Engineer: Which surface does this antibody Fv cover on its target, a COX assembly mitochondrial protein from Scleractinia?
The target sequence: MADVDADVLKDWMHQKAKLNCNSLVQAFLDCAQDRTISLAWTCRPEHKAMKQCMEGFYRRANFTKYRQEYLRTVKSK
The starting VH and VL: VH: QVQLLESGAELARPGASVKLSCKASGYTFTSKDIQWVRQRPGQGLEWIGAIILDIDEIRYSQKFKGKATLTADTSSSTASMQLSSLASEDSAVYYCARARGLMTYWGQGTSVTVSS VL: DIQMTQSPSSLSASLGGKVTITCKANQDIDDLLAWYQHKPGKGPRLLIYYADMLQSGISSRFSGSGSGRDYSFSISNLEPEDAATYYCLQLYGKSATFGGGTKLEIK

Predicted structure:
Amino acid sequence: MADVDADVLKDWMHQKAKLNCNSLVQAFLDCAQDRTISLAWTCRPEHKAMKQCMEGFYRRANFTKYRQEYLRTVKSK
Amino acid sequence: QVQLLESGAELARPGASVKLSCKASGYTFTSKDIQWVRQRPGQGLEWIGAIILDIDEIRYSQKFKGKATLTADTSSSTASMQLSSLASEDSAVYYCARARGLMTYWGQGTSVTVSS
Amino acid sequence: DIQMTQSPSSLSASLGGKVTITCKANQDIDDLLAWYQHKPGKGPRLLIYYADMLQSGISSRFSGSGSGRDYSFSISNLEPEDAATYYCLQLYGKSATFGGGTKLEIK
């Protein structure tokens, strides 16, 4: 791609998805505090809720719009 | 600075038991679980088990049921694993892991050698 | 216990390249899979959990994907410090099971 690396855009979109789903991301991170492996068993509901929200965001995302927003943000700096 | 210290190397005879420990240096970890893993010479990693303190649960790999016994003493921030009925196939490096926040900290590994 | 088949068992790759490693479970494990890096003389390092979630502090050059029984792990833009053995770990059952491991060499 002449003007945007696809991996960079995907990372940027991922950050936008996390902001869209902030309360659910925080609920998962709160559940995961001080856990190594047990988060796999104890935080499954929180993980599924967060993942469902983020997947919904990606389904609604207009990639052309977000690509243009990313370019405007990066180029203006 | 957080350090996770495992007990020193062990040399044992077949049929004996050893107790390995895993302690946080300088700070009390608030970890809700401690897990244990081993690697035999020339082999891959094997998951042994975990003790999950906040729900009073201990999980073992089926292979290690009856072989490993996991305990923890929260007052000394020490997790321990007793290995019983040692055999030559139990010669390995044993690792423990604890958490603080969202980070996982691993011990340096404890070598156990069982001479036949 | 749930069995994990990891492939390849070893692989060699160039700096700046990309590699992909796979794990297949003998049953559906509902995305309960982690990826670890292990170097001699050090404890294992968690890279990815829940199949595709990057652990805090881990480079986004590492990624995971998959569902059901089939899972993949990739490292992009390979660096010298990526030379290590990589393991998947299933977490679905009452216990966990490592895959056989993949030794990655950087040439």

Analyst: It covers the loop from Q33 to R35 and the helices on either side, including F28, T36 to W41, and a basic stretch with R44 and K51. H: and L: mark the antibody's heavy and light chains, each numbered sequentially, and target residues have no prefix. Every structure and binding change here is computed, not measured.

Engineer: The first step is L:A96S, in CDR-L3, where the alanine grazes I37. What happens?

Analyst: It is predicted to be harmless. Serine also just brushes I37, so the starting design remains the running best.

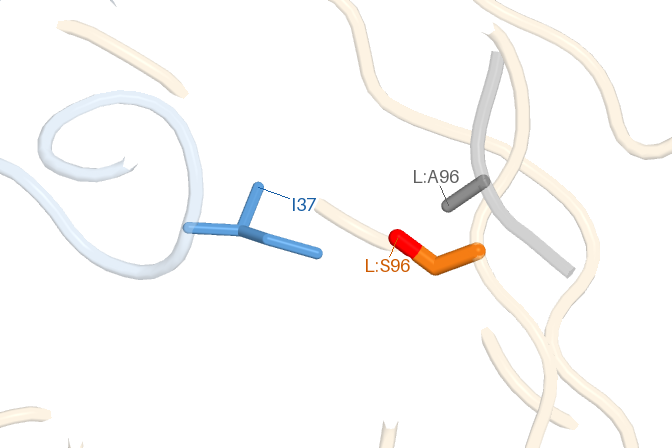
L:A96S beside I37, with the old side chain in gray, the new one in orange and target residues in blue. Only one of the repeated predictions is pictured each time, with dashes for its possible hydrogen bonds; some don't hold up in repeat predictions, and the text doesn't count them.

Engineer: What about H:T30M/L:D31E? The threonine hydrogen-bonds to D34, and the aspartate forms a salt bridge with K51.

Analyst: Predicted binding holds steady, and neither is adopted. Glutamate preserves the bridge, while methionine gives up a hydrogen bond that seems dispensable.

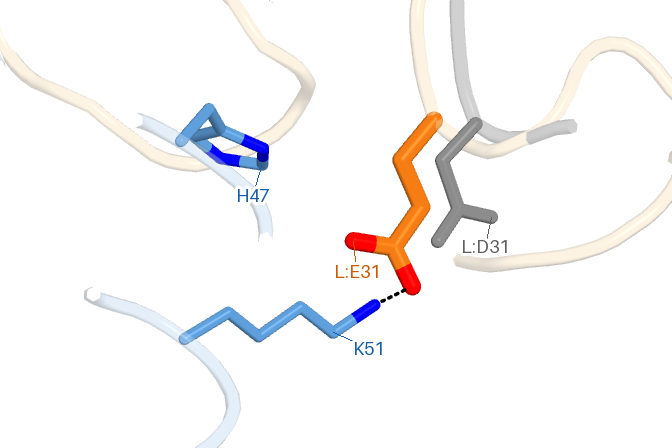
L:D31E with H47 and K51.

Engineer: Next is H:D54K/H:G101W. The aspartate pairs with R35, and the glycine's backbone hydrogen-bonds to D34.

Analyst: This variant is predicted to bind far more weakly and is dropped. The pose shifts: lysine finds no stable partner, and tryptophan lies against A32 and L39, its backbone bonding to R35 instead. Putting a positive charge near R35 or crowding the loop could each be responsible.

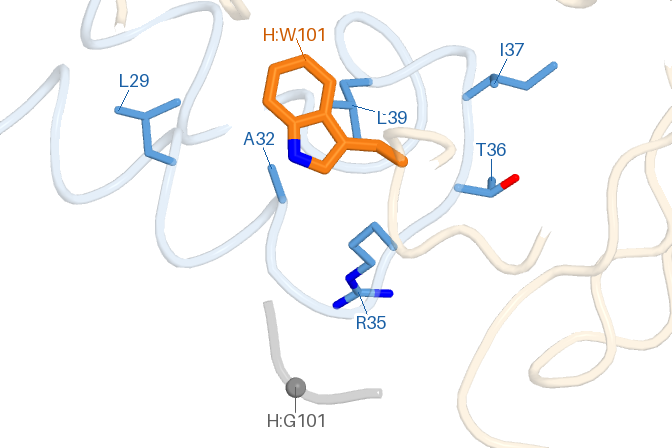
H:G101W, with the old binder laid onto the new pose, among L29, A32, R35, T36, I37 and L39.

Engineer: And H:I55E/L:L91A? The isoleucine skims T42; the leucine rests on I37 and A40, with a backbone hydrogen bond to W41.

Analyst: The pair is predicted to be helpful and becomes the running best. Glutamate hydrogen-bonds to T42, while alanine keeps the backbone bond but sheds the packing. A polar partner may suit the T42 hydroxyl, or the smaller residue may ease the fit; the effects can't be separated.

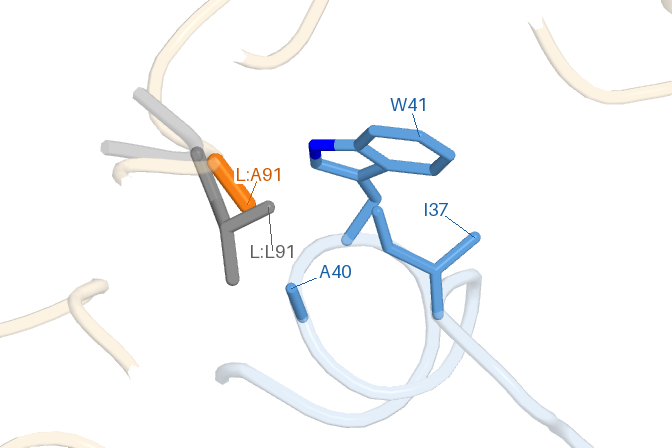
L:L91A with I37, A40 and W41.

Engineer: How does H:A99S/L:G93D fare? The alanine sits against D34, R35 and T36, and the glycine's backbone bonds to W41.

Analyst: No real change is predicted, so the running best stands. Serine hydrogen-bonds to the backbone of R35 and T36, while aspartate loses the W41 bond, perhaps an even trade.

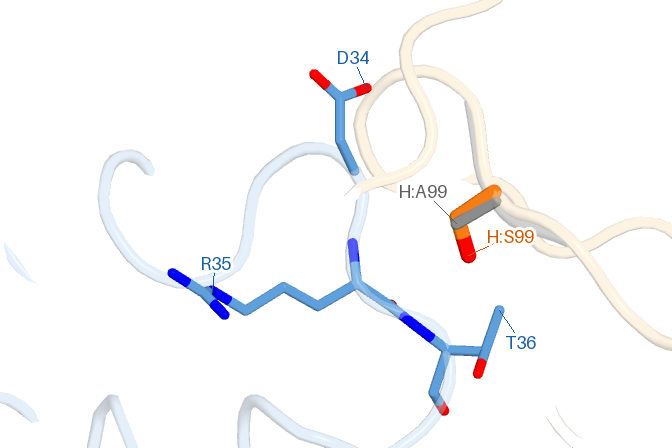
H:A99S with D34, R35 and T36.

Engineer: What of H:M103R, at a CDR-H3 position with no lasting target contact?

Analyst: It is predicted to be harmless but isn't kept. Arginine doesn't engage the target either, which probably explains the tolerance.

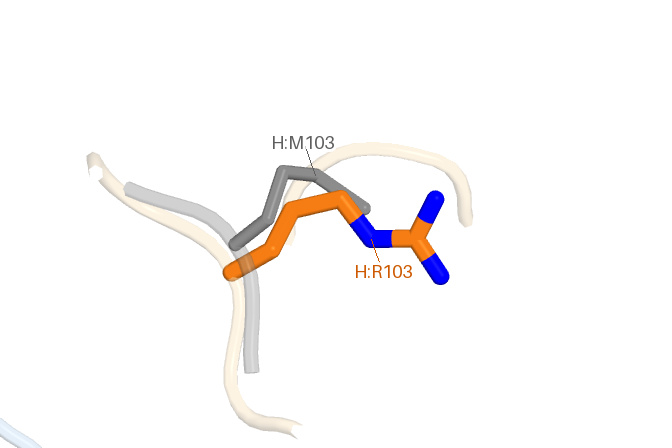
H:M103R, with no target residue near enough to draw.

Engineer: Now take H:T30L/L:L89G. In the running best, these residues only graze D34 and I37, respectively.

Analyst: The model expects similar binding, and both are set aside. Leucine still brushes D34 and glycine loses touch with I37, suggesting neither original side chain contributes much.

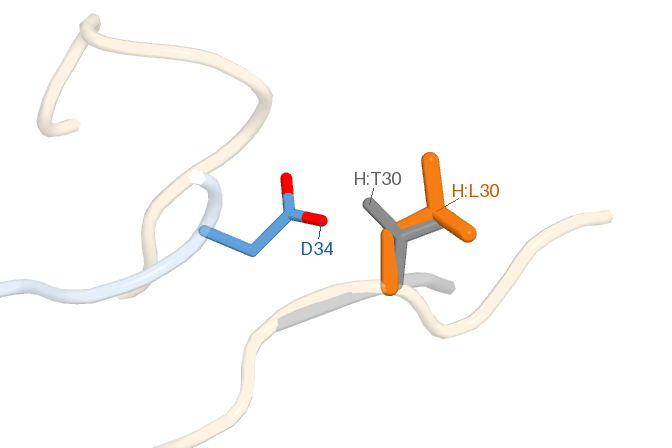
H:T30L beside D34.

Engineer: Then comes H:T104E/L:G93D. The threonine lies against T36, and the glycine has its backbone bond to W41.

Analyst: This design is predicted to bind more tightly and takes over as the running best. Glutamate stays against T36, aspartate makes no steady contact, and L:K94 now meets W41. L:G93D brought no gain alongside H:A99S, which hints at the glutamate without isolating it. The contacts offer no clear explanation.

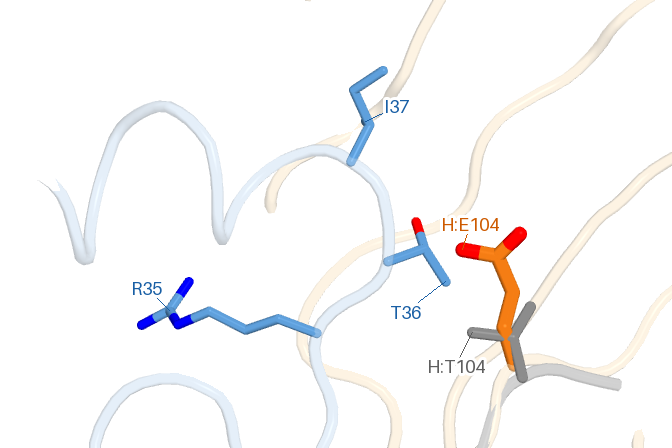
H:T104E with R35, T36 and I37.

Engineer: What does H:D33H/H:A99N do? The aspartate hydrogen-bonds to the backbone of T36, I37 and S38 and to both hydroxyls there; the alanine touches D34 and R35.

Analyst: It is predicted to be very harmful and is discarded. Histidine keeps backbone bonds to T36 and I37 but loses the rest, although asparagine adds a bond to T36. A compact carboxylate probably fits this cluster of donors better than a ring, though the larger asparagine may share the blame.

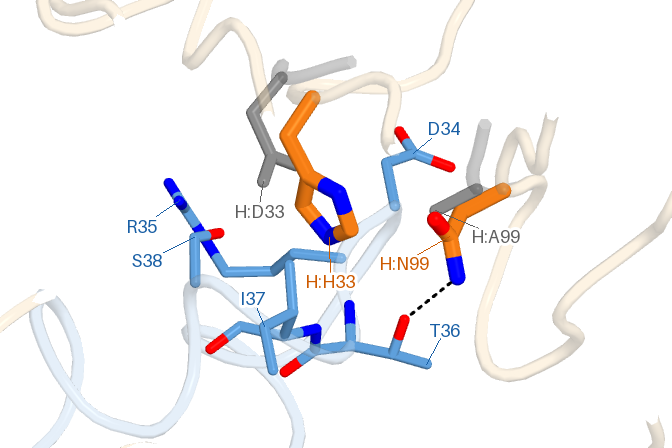
H:D33H/H:A99N with D34, R35, T36, I37 and S38.

Engineer: And H:I52V/L:A96P? The isoleucine contacts S38 and W41, and the alanine is just within reach of I37.

Analyst: The predicted effect is neutral, leaving the running best in place. Valine covers the same residues, so a shorter hydrophobic group seems sufficient. Proline lightly touches W41.

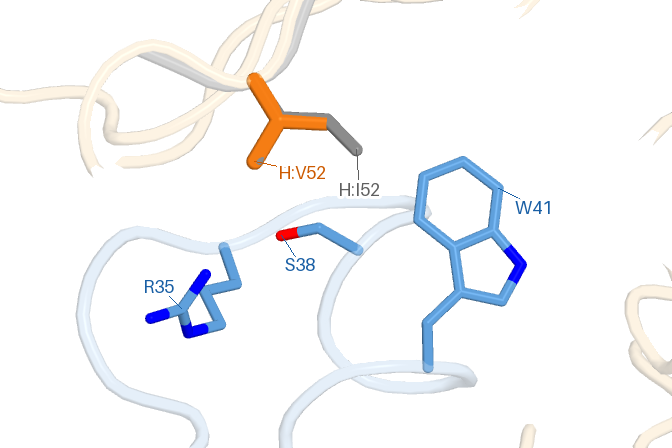
H:I52V with R35, S38 and W41.

Engineer: Does H:R100Y matter? The arginine makes only glancing contact with D34.

Analyst: It is predicted to be harmless and isn't carried forward. Tyrosine is equally peripheral, so the positive charge appears unnecessary.

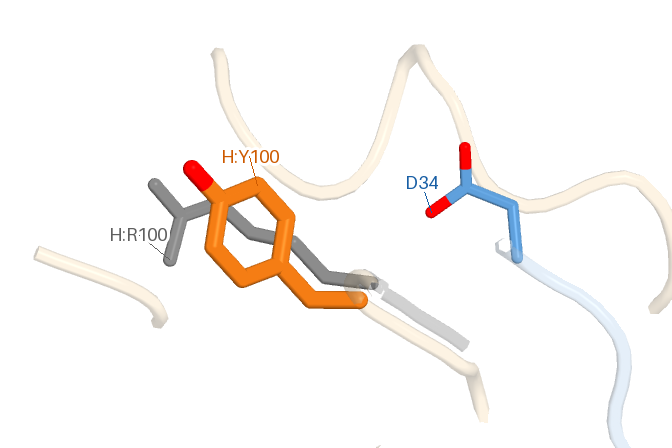
H:R100Y beside D34.

Engineer: Consider H:L102Y/L:Y50T. The leucine meets L29, A32 and Q33. The tyrosine spans F28, L39, A40, R44 and H47, hydrogen-bonding to the backbone of L39 and A40.

Analyst: Binding is predicted to stay about level, and neither is retained. The new tyrosine touches L29 and Q33, while threonine keeps only H47. The old ring may be worth less than its contacts suggest, unless the substitutions offset each other.

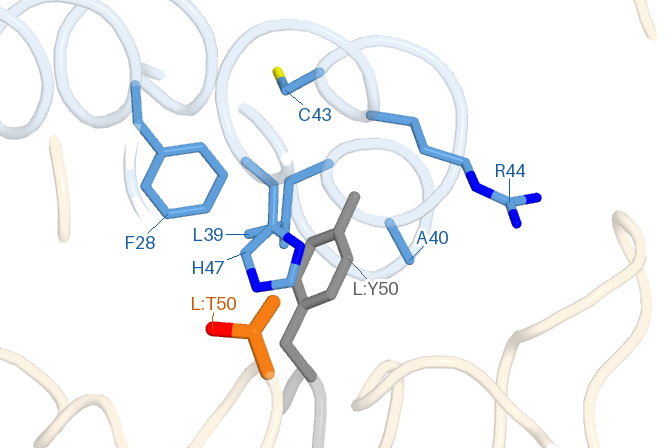
L:Y50T with F28, L39, A40, C43, R44 and H47.

Engineer: What about H:D33L/L:L32F? The aspartate holds its hydrogen-bond network from T36 to S38, and the leucine leans on A40 and R44.

Analyst: Much weaker binding is predicted, so the pair is rejected. H:L33 touches R35 and S38 but has no side-chain hydrogen bonds to offer, and phenylalanine meets L39, A40 and H47. Both variants replacing H:D33 fall sharply, which implicates that network, though each carries a second substitution.

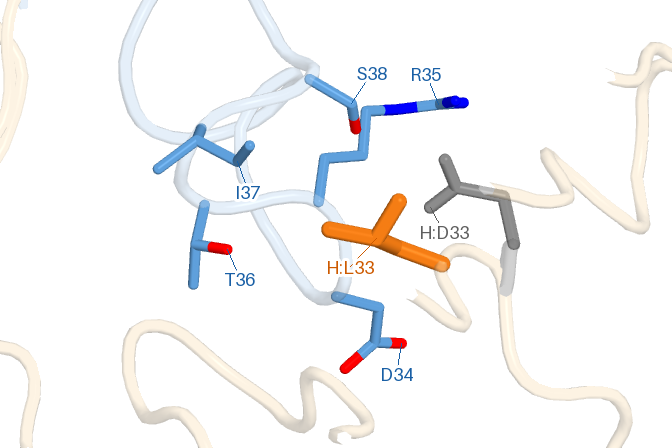
H:D33L with D34, R35, T36, I37 and S38.

Engineer: And L:A96P alone, replacing the alanine that grazes I37?

Analyst: It is predicted to be harmless, and the running best is unchanged. Proline nestles against I37 and W41, but contacts elsewhere, including the L:D30 bridge to R44, disappear, possibly cancelling any gain.

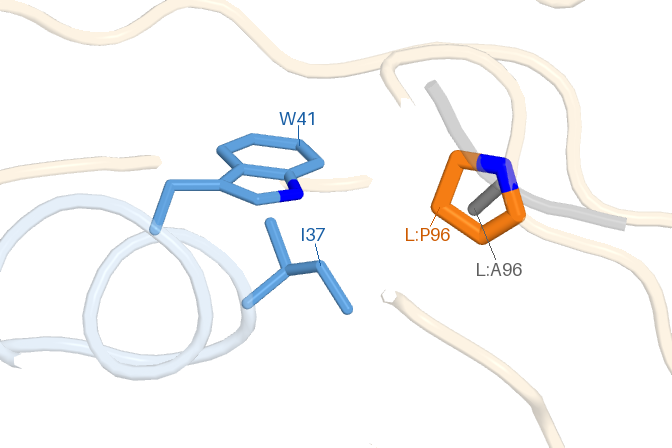
L:A96P with I37 and W41.

Engineer: Next, H:T30I/H:R98Y. The threonine skims D34, and the arginine skims T36.

Analyst: The prediction hardly moves, so both are left out. Isoleucine makes fuller contact with D34, and tyrosine stays marginal. Both positions seem to lie on a permissive rim.

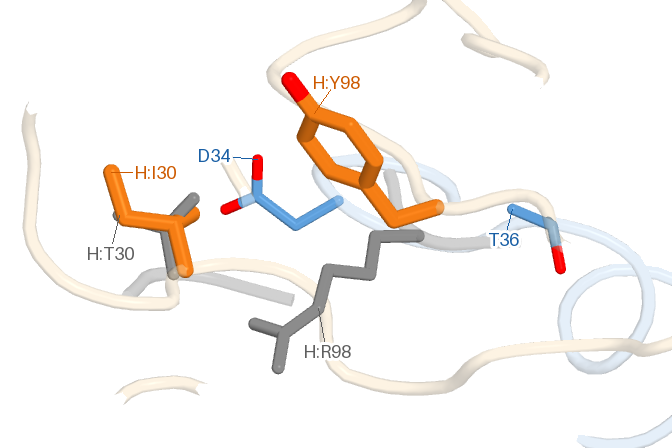
H:T30I/H:R98Y with D34 and T36.

Engineer: What happens with L:Y50S? That tyrosine still reaches F28, L39, A40, R44 and H47, with its bonds to the target's backbone.

Analyst: Serine is predicted to be helpful, and this becomes the running best. It hydrogen-bonds to H47 and K51, and L:D31 adds packing against K51. Losing the ring may let the light chain settle against this polar patch. Threonine, also small, makes neither bond and gave no gain alongside H:L102Y, so size alone may not suffice.

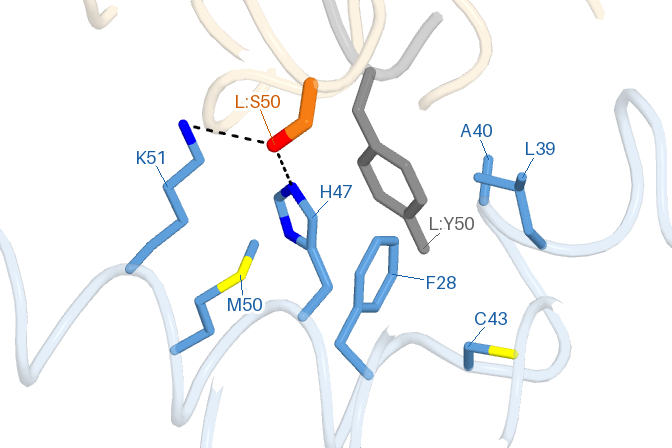
L:Y50S with F28, L39, A40, C43, H47, M50 and K51.

Engineer: Which design comes out best overall?

Analyst: The one combining H:I55E/H:T104E/L:L91A/L:G93D/L:Y50S. It is predicted to bind far more tightly than the start, and its modelled interface is confident.
Its sequences: VH: QVQLLESGAELARPGASVKLSCKASGYTFTSKDIQWVRQRPGQGLEWIGAIILDEDEIRYSQKFKGKATLTADTSSSTASMQLSSLASEDSAVYYCARARGLMEYWGQGTSVTVSS VL: DIQMTQSPSSLSASLGGKVTITCKANQDIDDLLAWYQHKPGKGPRLLIYSADMLQSGISSRFSGSGSGRDYSFSISNLEPEDAATYYCLQAYDKSATFGGGTKLEIK

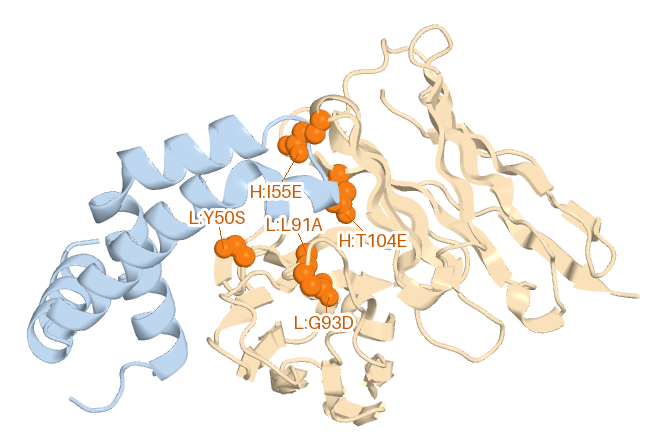
The whole final complex, with the target in pale blue, the binder in pale orange and side chains that differ from the start as orange spheres.

Engineer: So what does this target want from a binder?

Analyst: The predictions favor a polar grip on D34 through S38: aspartate at H:33 for the hydrogen-bond network, aspartate at H:54 opposite R35, and glycine at H:101, whose backbone meets D34. Around I37 and W41, modest hydrophobic residues suffice, such as isoleucine or valine at H:52 and alanine at L:91.

They also favor a small hydrogen-bonding serine at L:50 for H47 and K51, with acidic L:31 and L:52 facing that lysine. Glutamates at H:55 and H:104, by T42 and T36, belong to favored pairs, though their individual worth is unresolved. H:30, H:100, H:103 and L:96 tolerate change without predicted benefit.

They argue against histidine or leucine at H:33, and against combining a positive charge at H:54 with a bulky residue at H:101, bearing in mind that each of those losses comes from a paired substitution.